Mutating a Nanobody Against TonB

The target is protein TonB from Pseudomonadota.

Target sequence: MQHAFHRALNVAAIAAAMALSQPVFAGNPIKRVDPVYPAEAARAGTTGYVEVEYSVGPDGKVTDVSVVDAKPGRVFVAAAVKAVKQWEFAPGESHGKVKLEFKL

Starting nanobody, numbered sequentially rather than by an antibody scheme: QVQLQESGGGLVQAGGSLRLSCAVSGSIFSLDFMDWYRQAPGKQRELVASLYLETVAIYADSVKGRFTITRDNAKNTVYLQMNSLKPEDTAVYYCHAEREIDEDSDDTEDYWGQGTQVTVSS

Folding the sequences together gives this model.
């Protein structure tokens, strides 16, 4: 009775361990690539930001990027996404959020 | 040469829904941005929604939560699903696409459709 109950609890603990797919927030990147300021925006004096969320795979590489907010419009989106896709982190699945500022 | 053709516009009552389609002649895979713009009479053309590559969607604040941009690579088509339509959504809607000429260059090519009218009655 007690032995079978402990094995049932161990199964539940394993299921809880498999739920380790819950979000783990990434620390600072170990390789950071700065966004390239778009030339048209630089000439026009346009400033703004892109706020992104990203997933980090088991090898520490960025796998998915999404935009939470961006201003103005899509002016800085490509620059931000291209940069973050080149970031690298410590190994282990995680995700993060960052606001990339574009100032002249 | 890429050409864009919009369809799905029309008259709809406030609170209704429409889905716009933008058919792409040529490879949709060569396009970095697929966008929807709109222009109401007497107003400047404004960005409504943008899809960078396949998955990065951006929306104007006035349409967030109501409009959804998607693409179907097999059909070479981009969609704008418009829900909870309001009279202020009345405009000509334009499909737009942009392709980078070179990854290390600021040079781009852009393409416009002819537009499709959306009229939302109160």
């Amino acid at each position: 009775m007690q032995h079978a109950f402990h094995r049932a609890l161990n199964v539940a603990a394993i299921a809880a361990a498999m739920a380790l797919s819950q979000p783990v927030f990434a620390g600072n990147p170990i390789k950071r690539v700065d966004p390239v300021y778009p030339a048209e925006a630089a000439r026009a004096g346009t400033t703004g930001y892109v706020e992104v969320e990203y997933s980090v795979g088991p090898d520490g590489k960025v796998t998915d990027v999404s935009v939470v907010d961006a201003k103005p419009g899509r002016v800085f989106v490509a620059a931000a996404v291209k940069a973050v896709k080149q970031w690298e982190f410590a190994p282990g699945e995680s995700h993060g959020k960052v606001k990339l500022e574009f100032k002249l | 040469q890429v050409q864009l053709q919009e369809s799905g516009g029309g008259l709809v009552q406030a609170g209704g829904s429409l889905r716009l389609s933008c058919a792409v002649s040529g490879s949709i895979f060569s396009l970095d941005f697929m966008d929807w713009y709109r222009q109401a009479p007497g107003k400047q053309r404004e960005l409504v929604a943008s899809l960078y590559l396949e998955t990065v969607a951006i929306y104007a604040d006035s349409v967030k939560g109501r409009f959804t941009i998607t693409r179907d690579n097999a059909k070479n088509t981009v969609y704008l699903q418009m829900n909870s339509l309001k009279p202020e959504d009345t405009a000509v809607y334009y499909c737009h696409a942009e392709r980078e000429i070179d990854e290390d260059s600021d040079d781009t090519e852009d393409y416009w459709g002819q537009g499709t009218q959306v009229t939302v009655s109160s």

All structures and binding outcomes here are computed, and none has been tested by experiment.

In the F33->N, Y52->F mutant, predicted recognition of the target is much poorer. In the starting binder, F33 rests against the target's R74 and A78, and Y52 against its helical residues V77, A78 and V81. The mutant has no reliable docked structure, so the loss of one ring cannot be separated from the loss of the other's hydroxyl.

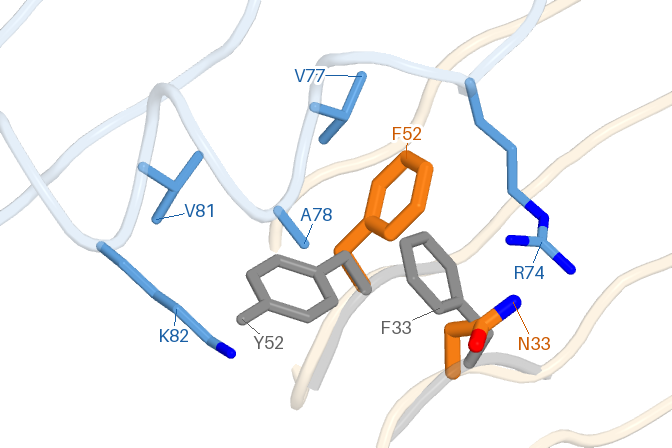
Y52->F and F33->N laid onto the earlier pose near target R74, A78 and V81, with old side chains gray, new ones orange and target residues blue. These views use one predicted model apiece and draw its polar contacts as dashes; the text counts only contacts that most of the models share.

Introduced into the running best, still the starting design, D35->N and E98->Q produce a large predicted loss in binding. D35 in CDR1 and E98 in CDR3 form salt bridges with the target's loop residue R74. Amides keep their shape but remove their charge, and no dependable pose remains, suggesting that this arginine needs an acidic partner.

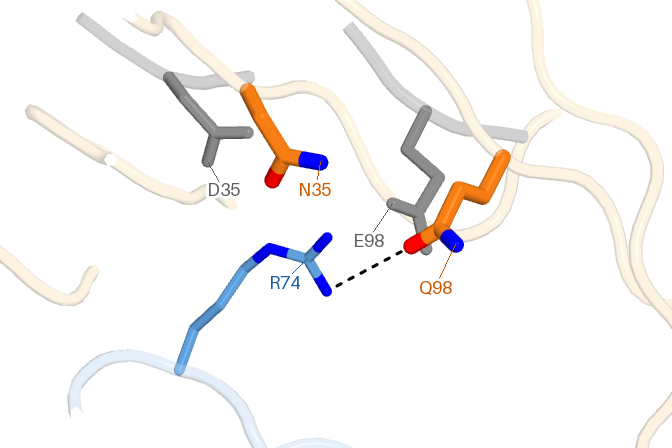
D35->N and E98->Q beside target R74.

The I58->V mutant is expected to bind the target better. This CDR2 residue lies against the target's V67, on a strand, and V77, on a helix, and valine keeps those contacts with one carbon fewer. The contacts do not explain the gain, though a smaller side chain may fit more easily. This mutant becomes the running best.

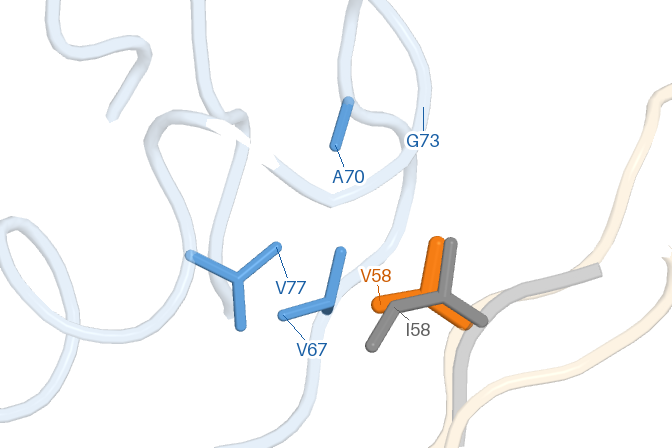
I58->V among target V67, A70, G73 and V77.

For S50->N with H96->Y, the computed verdict is a severely impaired binder. The binder's S50 sits against target R74, which H96 only grazes. Both replacements are larger and may crowd the arginine, but the complex cannot be modelled with confidence and neither mutation can be singled out.

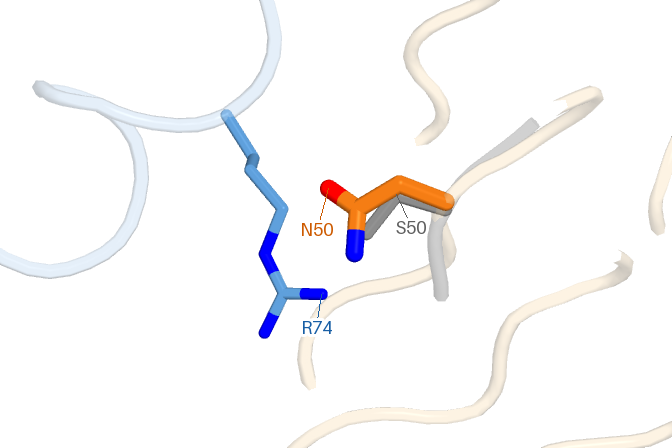
S50->N beside target R74.

In the Y52->H mutant, modelled recognition is far weaker. Histidine at this CDR2 position keeps the contact with target A78 but loses V77 and V81. A smaller, more polar ring appears to be a poor cover for this nonpolar face of the helix.

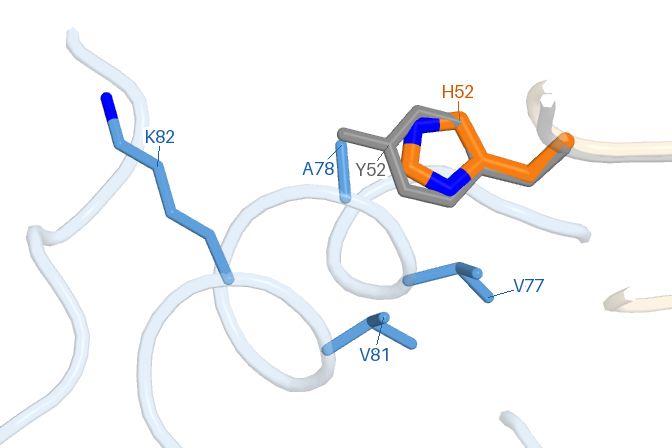
Y52->H near target V77, A78, V81 and K82.

Adding F33->W and V56->R to the running best causes a steep drop in predicted binding. Tryptophan extends the contacts of position 33 to target V77. Arginine gains a salt bridge with target E53 but gives up V67 and V81, which V56 touches in the running best, and the binder's V58 loses its packing too. The new contacts apparently cannot replace the nonpolar ones.

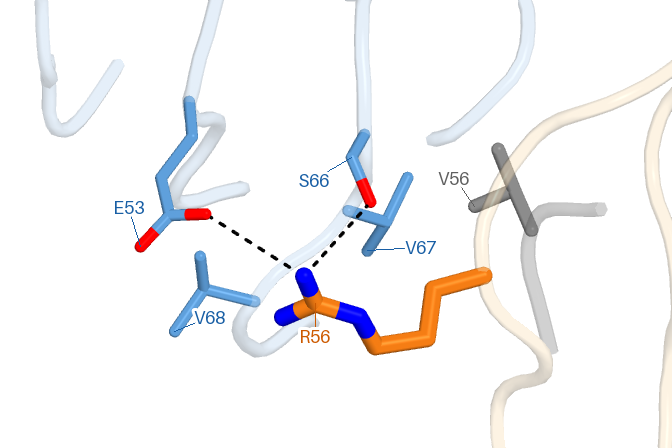
V56->R near target E53, S66, V67 and V68, with the old binder laid onto the new pose.

The V58->F mutant is predicted to bind far worse. The ring leaves the target's V67 and V77 for A70, G73 and R74, while the binder's S50 and D35 stop packing against R74 and its L47 parts from G73. Phenylalanine seems too large for the valine's place and disturbs its neighbors.

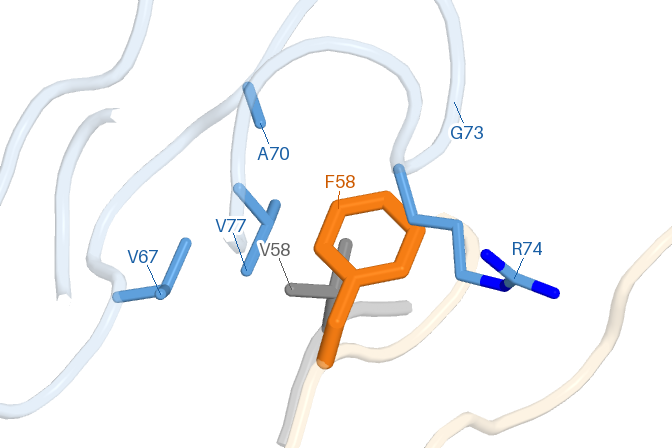
V58->F among target V67, A70, G73, R74 and V77.

For V58->E with D106->E, the prediction is a much weaker binder. Glutamate at 58 only brushes the target, and the binder's V56 loses target V81. In CDR3, E106 still touches target A39 but lacks the hydrogen bond that D106 makes to the backbone of E40. A charge in the nonpolar site at 58 is the likelier cause, although it is not tested alone.

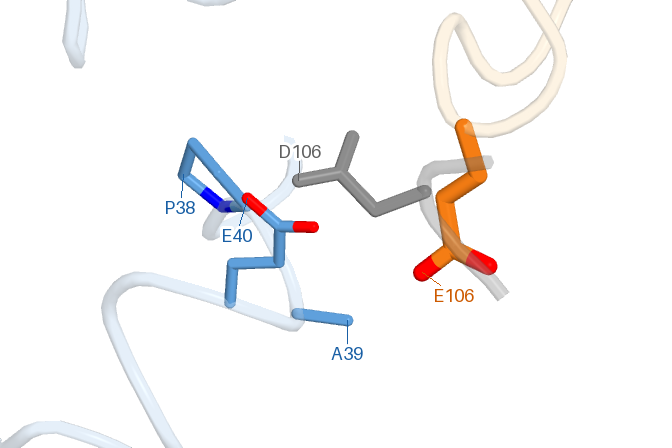
D106->E near target P38, A39 and E40.

In the E98->S, E103->K mutant, predicted recognition is essentially intact. Serine gives up the salt bridge to target R74, while position 103 hardly reaches target K82 with either charge. The E98 bridge therefore looks dispensable, pointing to D35 as the arginine's more important partner. Neither mutation is kept.

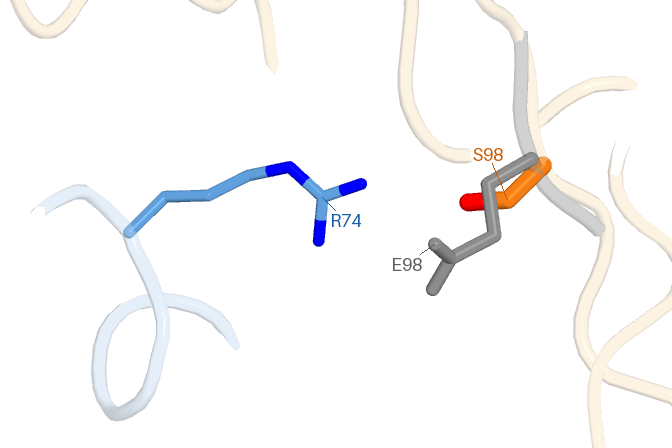
E98->S beside target R74.

Placed in the running best, D35->W and V56->L bring a large loss in computed binding. Tryptophan removes an acid from beside target R74, and leucine changes the branching of a side chain that meets target V67 and V81. With no credible pose to inspect, the effect of leucine itself remains unknown.

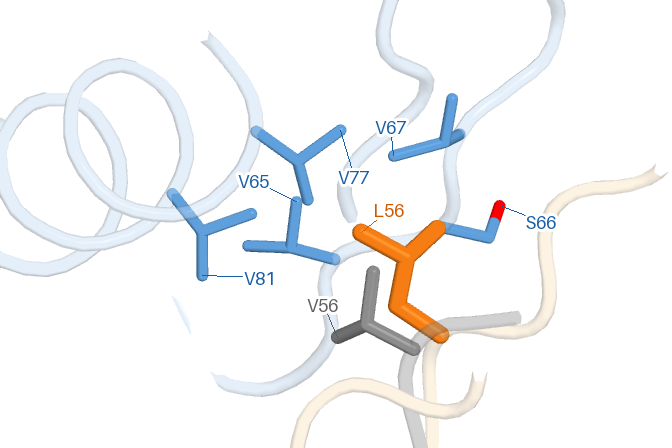
V56->L laid onto the earlier pose near target V65, V67, V77 and V81.

The F33->Y, S50->K mutant is expected to bind much more weakly. Both original residues touch target R74, and the mutant finds no convincing pose. Lysine would put a long, positive side chain beside the arginine, a plausible source of trouble, but the added hydroxyl at 33 may also contribute.

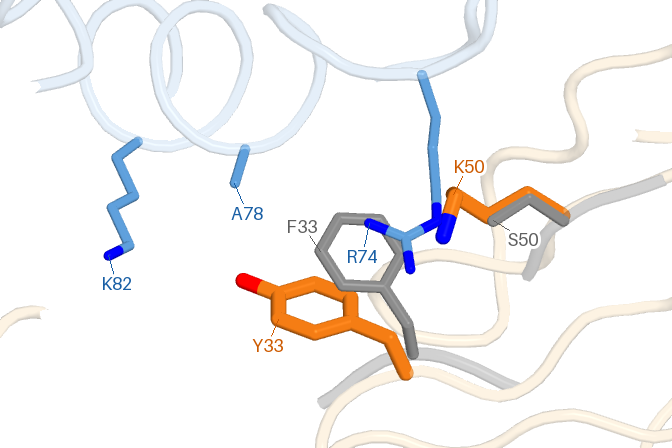
F33->Y and S50->K laid onto the earlier pose near target R74, A78 and K82.

For Y52->I, the modelled result is a badly impaired binder. Isoleucine keeps target V77 and A78 and picks up R74, but no longer reaches V81. In the binder's framework, L47 loses target G73 and D61 loses its salt bridge to K71. Nonpolar character alone seems insufficient at 52, where the reach of tyrosine may help seat the whole binder.

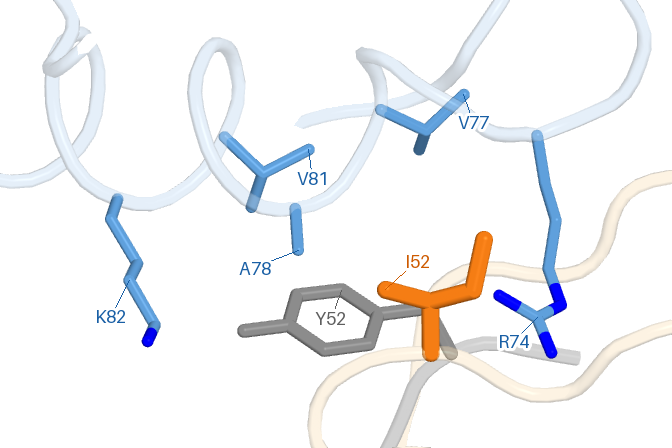
Y52->I near target R74, V77, A78, V81 and K82.

In the V56->I, D106->G mutant, predicted recognition improves. Isoleucine retains target V67 and V81 and extends to V65 on the strand. Glycine gives up the contact with target A39 and the hydrogen bond to E40, but also removes a negative charge from beside that glutamate. Wider nonpolar packing, less repulsion or both could account for the gain. The two mutations join V58 in the running best.

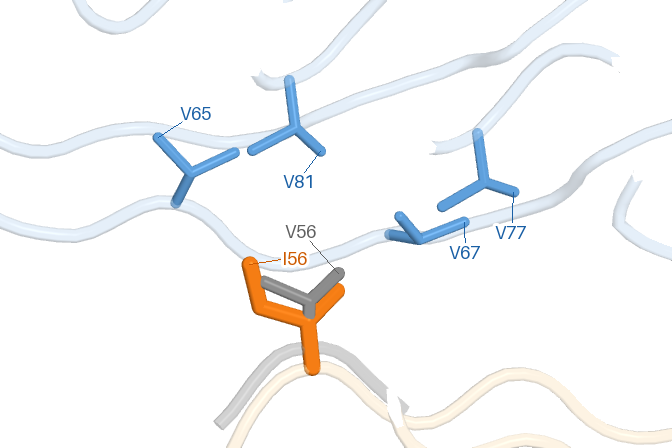
V56->I among target V65, V67, V77 and V81.

Introduced into the running best, T55->S and A57->T produce no appreciable change in predicted binding. Position 55 makes no lasting target contact before or after, and 57 only skims target V67. These CDR2 side chains seem to contribute little, and the mutations are not carried forward.

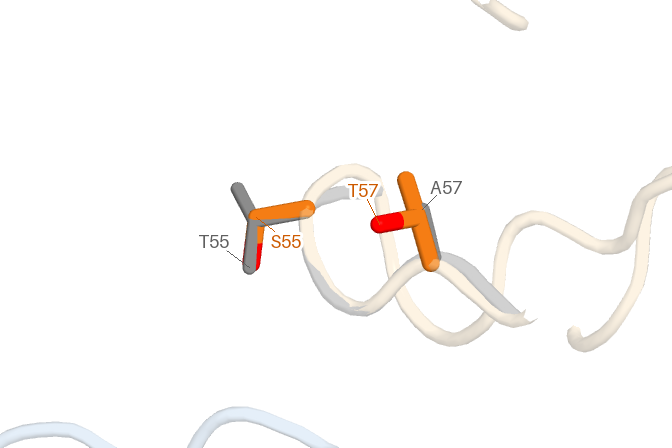
A57->T and T55->S, with no target residue close enough to be drawn.

The Y52->D mutant is computed to bind far worse. A short, charged side chain replaces the ring that covers target V77, A78 and V81, and no trustworthy pose is found. As with histidine and isoleucine, the replacement probably cannot span this nonpolar surface.

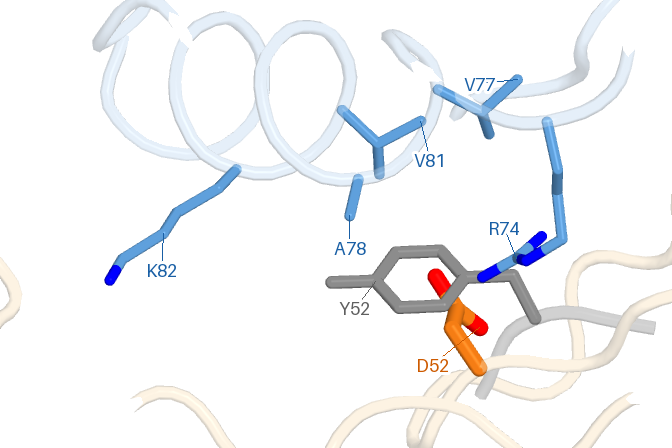
Y52->D near target R74, V77, A78, V81 and K82.

For Y52->D combined with E100->Y, the predicted verdict is a greatly weakened binder. It docks differently, with D52 forming a salt bridge to target R74 and Y100 lying against P72. The tyrosine's packing on the helix is gone, as is the bridge from E100 to target K82. A new salt bridge need not mean a better interface.

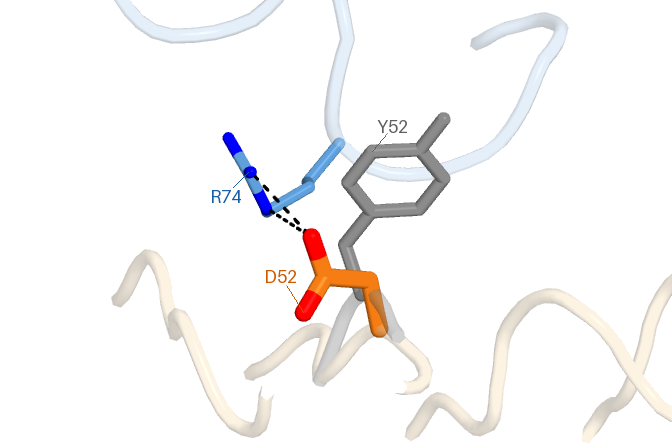
Y52->D beside target R74, with the old binder laid onto the new pose.

In the F33->W, V58->L mutant, computed recognition falls sharply. Tryptophan trades target A78 for V77, and leucine adds R74 to its contacts with V67 and V77. Meanwhile the binder's S50 loses R74, Y52 loses V77, and framework K64 loses its salt bridge to target D69. The larger side chains may push their neighbors off the target, though their shares are unresolved.

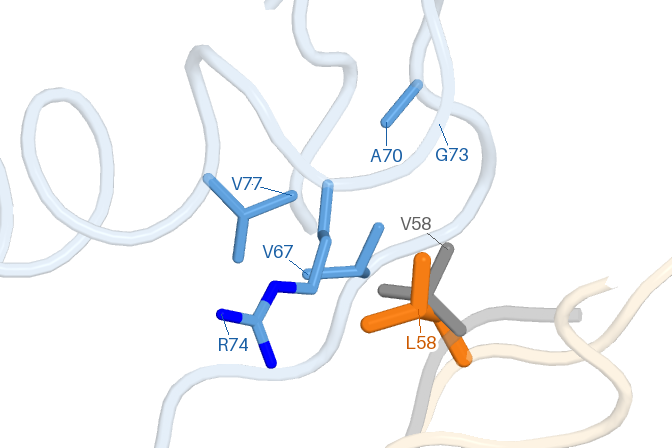
V58->L among target V67, A70, G73, R74 and V77.

Made in the running best, S50->D and Y52->H lead to a large predicted loss in binding. Aspartate might in principle pair with target R74, which S50 touches, but the mutant has no reliable pose. Histidine at 52 is already very damaging alone, so this says little about the aspartate.

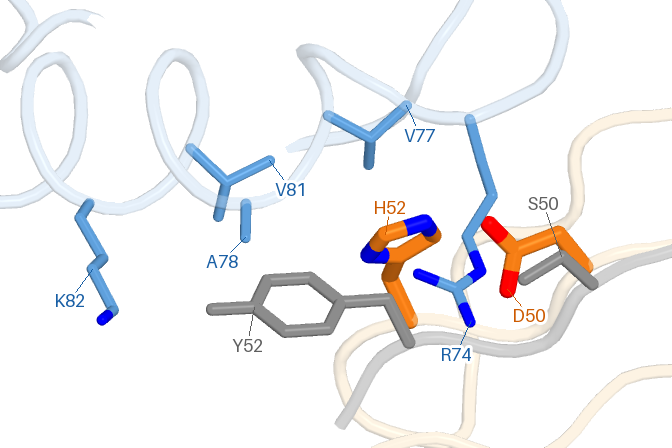
Y52->H and S50->D laid onto the earlier pose near target R74, V77, A78 and V81.

The D35->W mutant is expected to bind far more poorly. A bulky, neutral ring replaces the acid paired with target R74, and docking becomes uncertain. This mutation alone could account for the earlier result with V56->L, although lost charge and added bulk cannot be told apart.

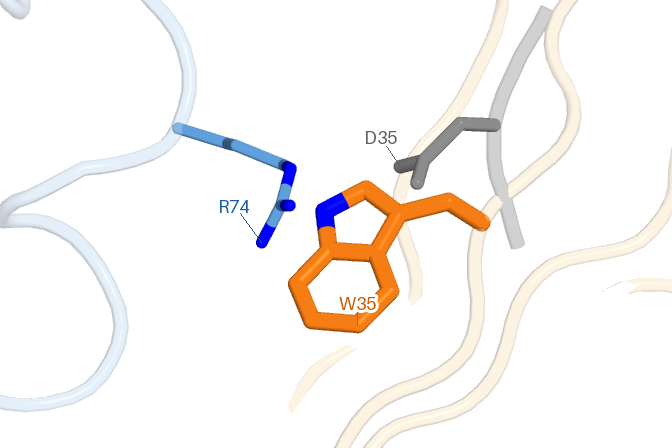
D35->W beside target R74.

The best design overall carries V56->I, I58->V and D106->G. It is predicted to bind far better than the starting nanobody, with a confidently modelled interface.

Final sequence: QVQLQESGGGLVQAGGSLRLSCAVSGSIFSLDFMDWYRQAPGKQRELVASLYLETIAVYADSVKGRFTITRDNAKNTVYLQMNSLKPEDTAVYYCHAEREIDEDSGDTEDYWGQGTQVTVSS

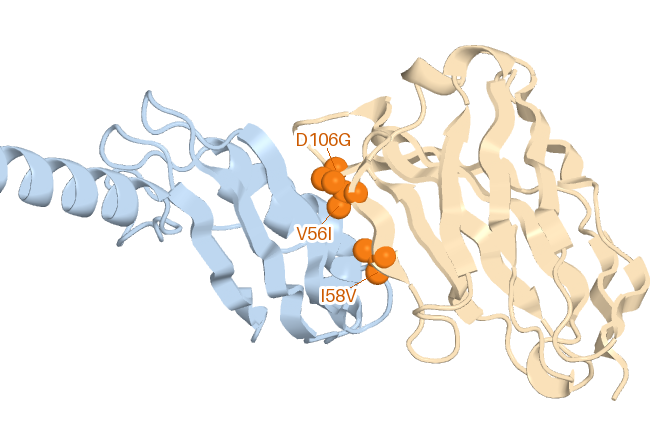
The final complex, with the target pale blue, the binder pale orange and side chains that differ from the start as orange spheres.

The predictions favor a binder that surrounds the target's R74 and covers the nonpolar surface beside it. Around the arginine, they favor aspartate at binder position 35, a small serine at 50, phenylalanine at 33 and leucine at 47, although 33 and 50 are changed only in pairs and 47 never. Against the target's V65, V67, V77, A78 and V81, they favor closely fitted CDR2 side chains: tyrosine at 52, isoleucine at 56 and valine at 58. The binder's D61, K64 and E100 add salt bridges to target K71, D69 and K82, whose individual worth is untested. Positions 55, 57, 98 and 103 appear more forgiving, and glycine serves at 106.

The changes to avoid, by these predictions, are replacing D35 or Y52, enlarging residue 58, putting charge at 56 or 58, and crowding the target's R74.